Client: The target is a bacterial MmcQ/YjbR family DNA-binding protein: MALALPEVAEGLCYGTPAFRVKNRLFARLWEDGETLVVSADSGTREALIKARPETFFVTDHYVSYDWVLVRLPAIAETELRDLITFAWRRKAPSALVAAVGGKSK

The starting design is a 78-residue minibinder: SRPAVDREFNRLMNRLNANPRAAPAIRGDLRRAIRRAIRVFGFTREQQGLLFDAYSRGKFQGVFLVYRALAAGKRRAQ

Where do they meet?

Consultant: Mostly along binder helix 4, which faces target A51, R52, D82, L83 and F86. Helix 3 lies against target A47, K50 and A51, and helix 1 reaches target R89. All structures and binding effects here are computed predictions, not measurements.

Client: In helix 4, binder L65 rests on target D82, L83 and F86, and binder L70 on target A51. Is predicted binding better after L65K/L70P, or not?

Consultant: Not. It's far worse, with no reliable pose. Lysine may bury a charge and proline may break the helix, but their effects can't be separated.

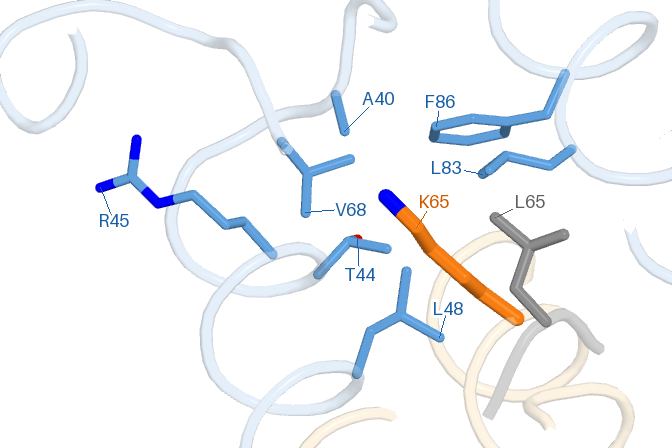
L65K laid onto the earlier pose near target L48, L83 and F86, with the old side chain gray, the new orange and target residues blue. In every panel, a dashed line is a polar contact in that particular model; some don't hold up in repeat predictions, and the text doesn't count them.

Client: Binder R76, in helix 4, sits near the like-charged target R52. Is the R76E variant predicted to bind more tightly than the start?

Consultant: No, about as tightly. It forms a salt bridge with target R52, but binder A69 loses its backbone hydrogen bond to that residue, perhaps cancelling the gain.

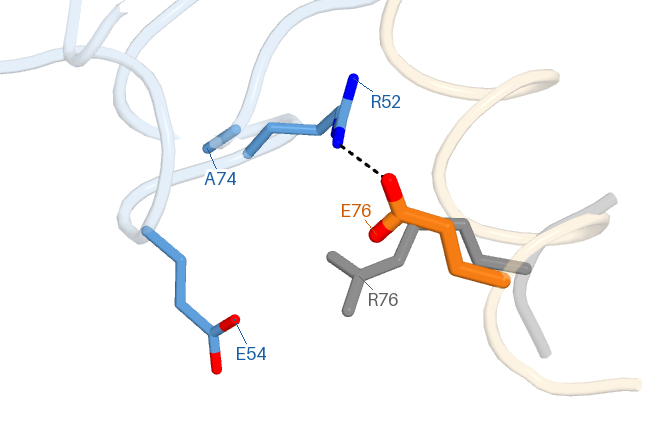
R76E with target R52, E54 and A74.

Client: Binder V66, in helix 4, grazes target A47 and L48. Is V66I a predicted improvement?

Consultant: No, it's on par. Isoleucine settles against target A47, apparently adding too little to matter.

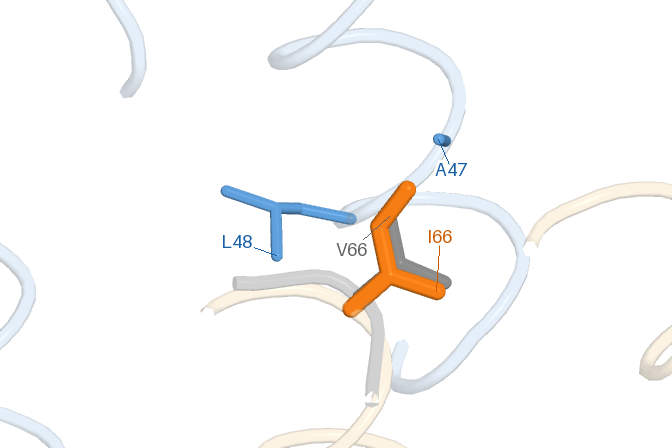
V66I with target A47 and L48.

Client: Further along, binder A72 brushes target R52 and E79, and binder G73 just reaches that arginine. Is modelled binding better after A72Q/G73E?

Consultant: Better, yes, making this the best design so far. Binder Q72 lies against target R52, A76 and E79, while binder E73 forms a salt bridge with target R52, despite target E54 nearby. Binder R68 gains contact with target E79, though binder A69 loses its hydrogen bond. Added packing and charge pairing probably help, with the credit unresolved between the edits.

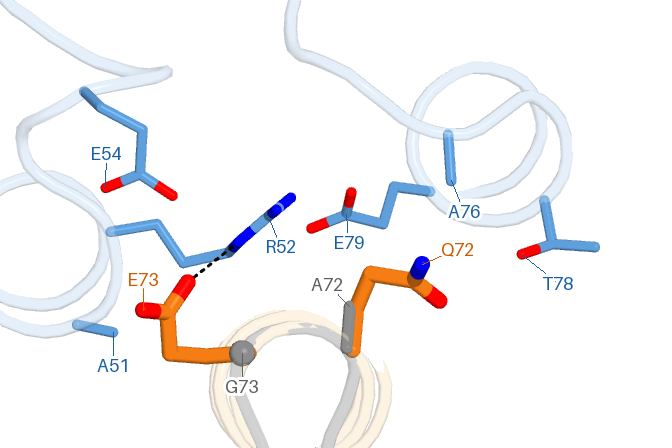
A72Q/G73E with target R52, E54, A76 and E79.

Client: Back to binder L65, against target D82, L83 and F86. Is the L65Y variant expected to bind more tightly than the best design so far?

Consultant: No, far less tightly, and no dependable pose emerges. Tyrosine is probably too bulky or polar for this largely hydrophobic spot.

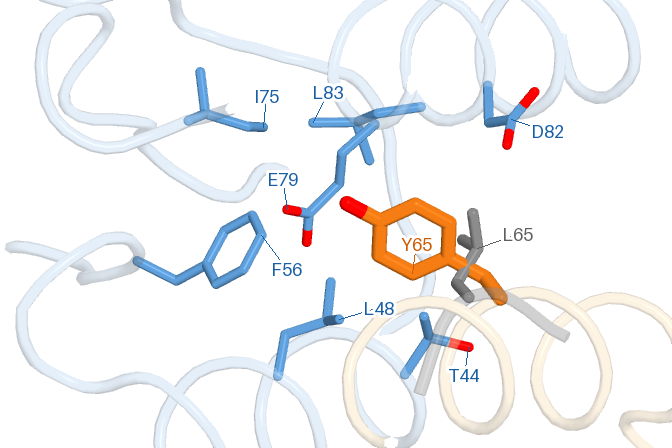
L65Y with target L48, D82 and L83.

Client: In helix 4, binder G62 skims target T44, and binder A69 touches target R52. Is G62W/A69M a predicted improvement?

Consultant: No, it's a large step backward, leaving the binder's placement uncertain. Either larger side chain could crowd the interface.

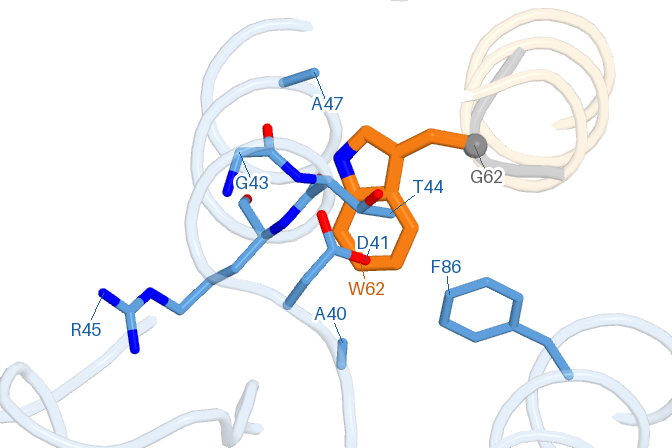
G62W laid onto the earlier pose near target D41, T44 and F86.

Client: Binder E73 pairs with target R52 but sits near target E54. Is computed binding better after E73W?

Consultant: It's worse. Tryptophan still touches target R52, but the salt bridge goes, as does one between binder R76 and target E54. Hydrogen bonds form from binder A69 to target R52 and from binder R76 to target A74's backbone, but the acid at 73 seems worth more.

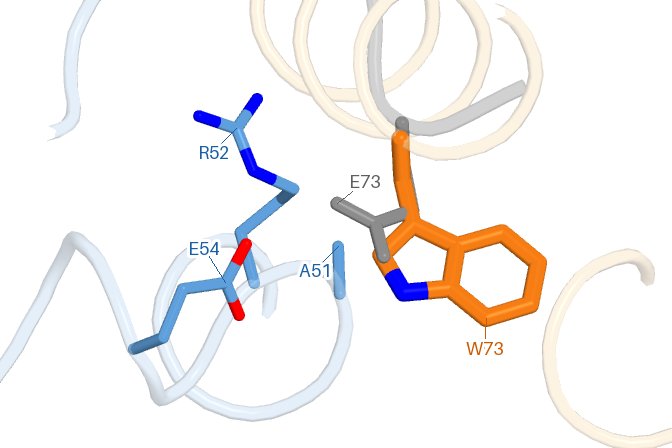
E73W with target A51, R52 and E54.

Client: Binder Q61, in helix 4, leans on target F86. Is the Q61D variant predicted to bind more tightly?

Consultant: No, about as tightly. Aspartate keeps that contact, suggesting glutamine's amide isn't needed.

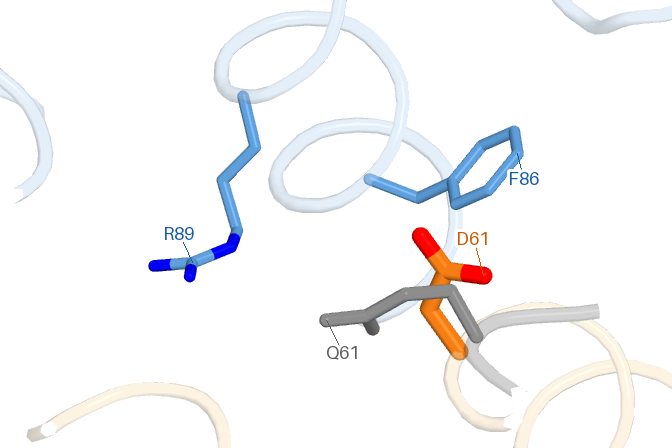
Q61D with target F86 and R89.

Client: Binder Q72 contacts target R52, A76 and E79. Is Q72D a modelled improvement?

Consultant: No, it's a big step backward. Aspartate gains a salt bridge with target R52 but sits near the negative target E79, and binder R76 loses its bridge to target E54. Repulsion and reduced packing likely outweigh the new pairing.

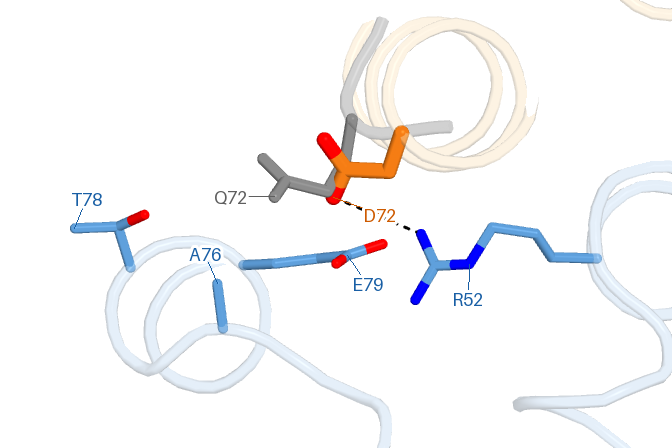
Q72D with target R52, A76 and E79.

Client: Binder L50, in helix 3, covers target A47, K50 and A51. Is predicted binding better after L50M, or not?

Consultant: Not. It's worse. Methionine keeps target K50 and A51 but loses A47, so branched leucine may fit this surface better.

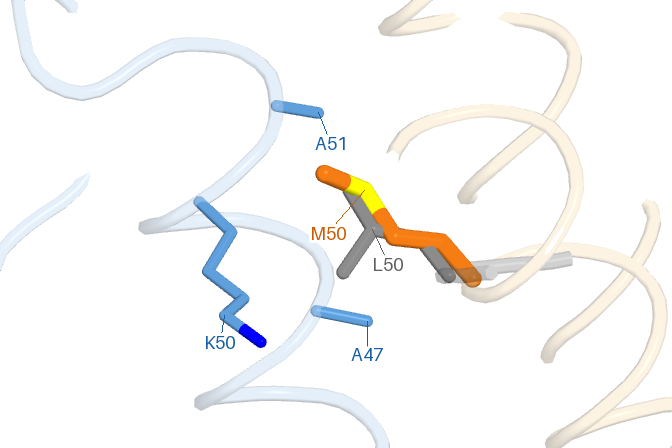
L50M with target A47, K50 and A51.

Client: Binder A18, in helix 1, grazes target R89, G101 and K103, and binder A69 meets target R52. Is the A18D/A69D variant expected to bind more tightly?

Consultant: No, far less tightly, with no trustworthy pose. Burying a charge at binder position 69 is a plausible cause, though neither edit is isolated.

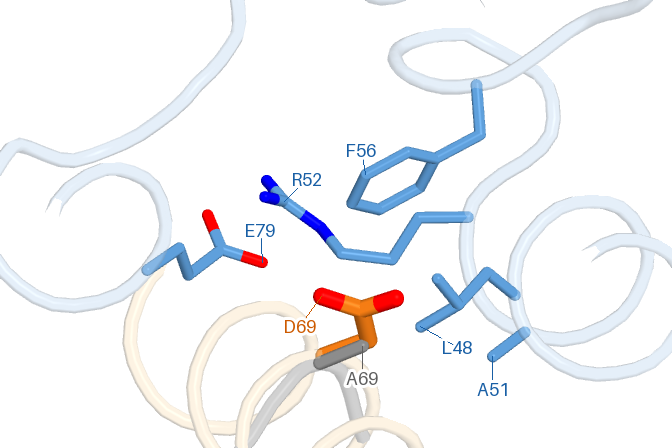
A69D laid onto the earlier pose near target L48, R52 and E79.

Client: Is A18K alone, replacing that same lightly touching alanine, a predicted improvement?

Consultant: No, it's on par. Lysine only brushes target G101 and G102, probably too peripheral to contribute.

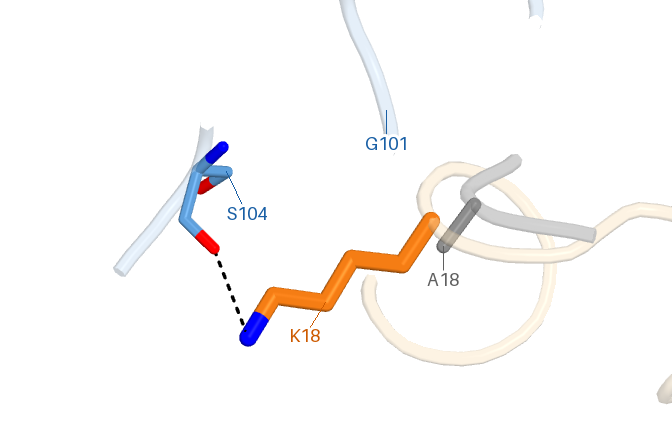
A18K with target G101 and S104.

Client: Binder Q61 touches target F86, while binder R68, also in helix 4, contacts target E79 and pairs with target D82. Is modelled binding better after Q61I/R68P?

Consultant: It's far worse, and the pose is unresolved. Proline can't make that salt bridge and likely distorts the helix, though isoleucine may contribute too.

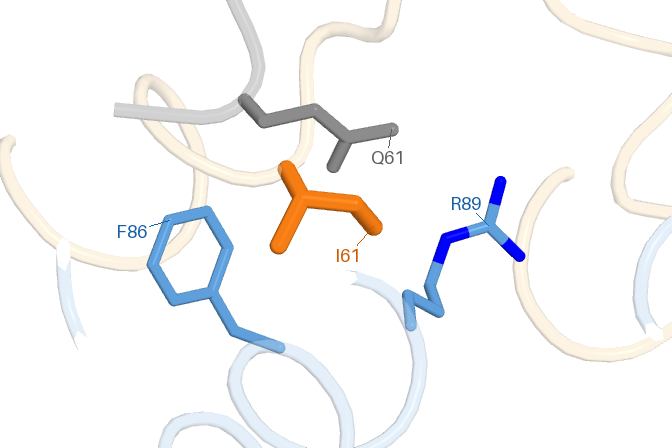
Q61I with target F86 and R89.

Client: In the best design so far, binder R76 sits near target R52 and pairs with target E54. Is R76E predicted to tighten binding in this setting?

Consultant: Yes, and it is carried forward. Glutamate gives up target E54 but turns repulsion from target R52 into a salt bridge. Binder A69's hydrogen bond is already absent here, which may explain why the edit now pays.

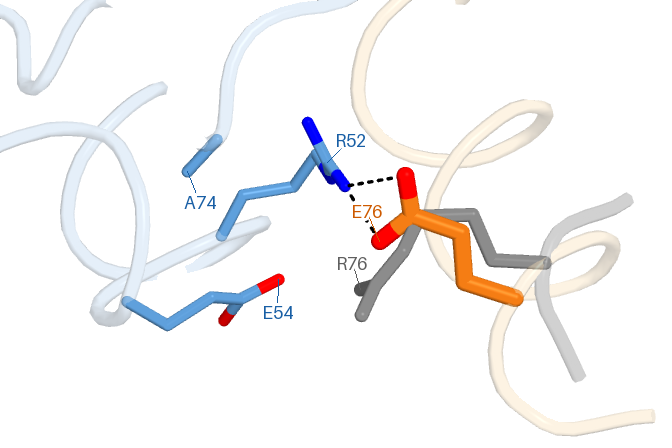
R76E with target R52, E54 and A74.

Client: Binder G62 scarcely reaches target T44. Is G62R a computed improvement?

Consultant: Yes, an improvement, and it joins the best design so far. Arginine forms a salt bridge with target D41, hydrogen-bonds to target T44 and lies along target G43, T44 and A47, while binder L50 loses contact with target A47. Its long, flexible chain seems to suit a surface ending in an acid.

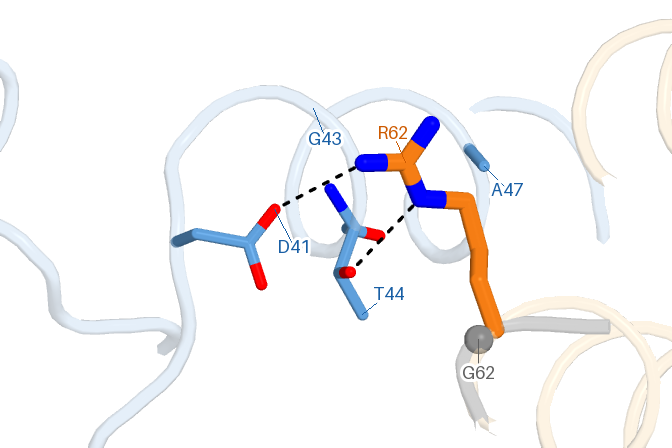
G62R with target D41, G43, T44 and A47.

Client: Binder R68 touches target T78 and E79 and pairs with target D82; binder E73 pairs with target R52. Is predicted binding better after R68Y/E73F, or not?

Consultant: Not. It's far worse, without a credible pose. Aromatic rings can replace neither salt bridge, a likely reason, though each edit's share is unknown.

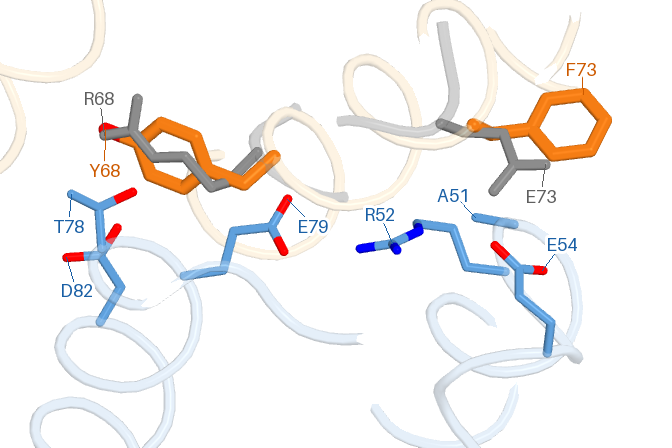
R68Y/E73F with target R52, E79 and D82.

Client: Binder F9, in helix 1, has no consistent target contact. Is the F9M variant expected to bind more tightly?

Consultant: No, about as tightly. Methionine makes no lasting contact either, presumably why little changes.

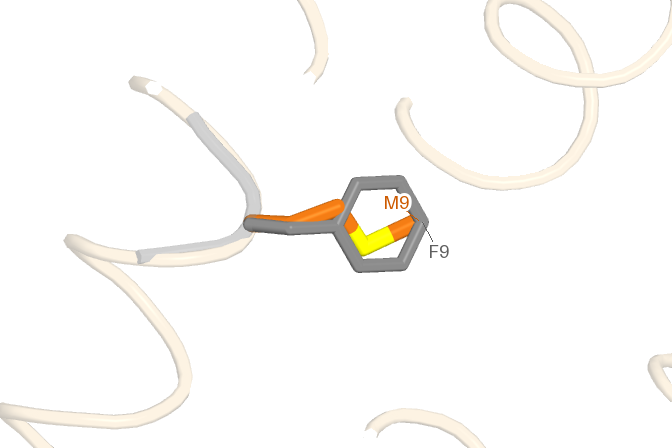
F9M, with no target residue close enough to draw.

Client: Which design comes out best overall?

Consultant: The one carrying G62R/A72Q/G73E/R76E, predicted to bind far better than the start, with a confidently modelled interface: SRPAVDREFNRLMNRLNANPRAAPAIRGDLRRAIRRAIRVFGFTREQQGLLFDAYSRGKFQRVFLVYRALAQEKREAQ

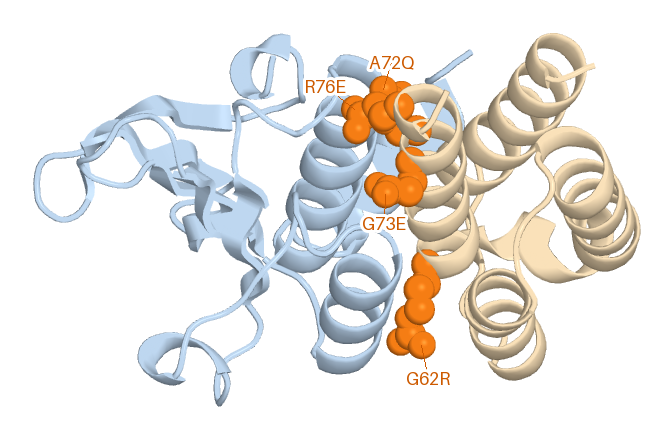
The final complex, with the target pale blue, the binder pale orange and side chains differing from the start as orange spheres.

Client: What does this target want from a binder?

Consultant: The predictions favor an intact helix 4 with a hydrophobic center and matched charges on either side. In the center, binder L65 sits against target L83 and F86, with binder L50 and L70 covering target A51. Arginines at binder 62 and 68 pair with target D41 and D82. Glutamates at binder 73 and 76 engage target R52, while neutral glutamine suits binder 72, beside target E79.

They disfavor tyrosine at binder 65, aspartate at 72, tryptophan at 73 and methionine at 50. Prolines in helix 4 and replacements for binder R68 or A69 also look risky, though that evidence comes only from paired edits.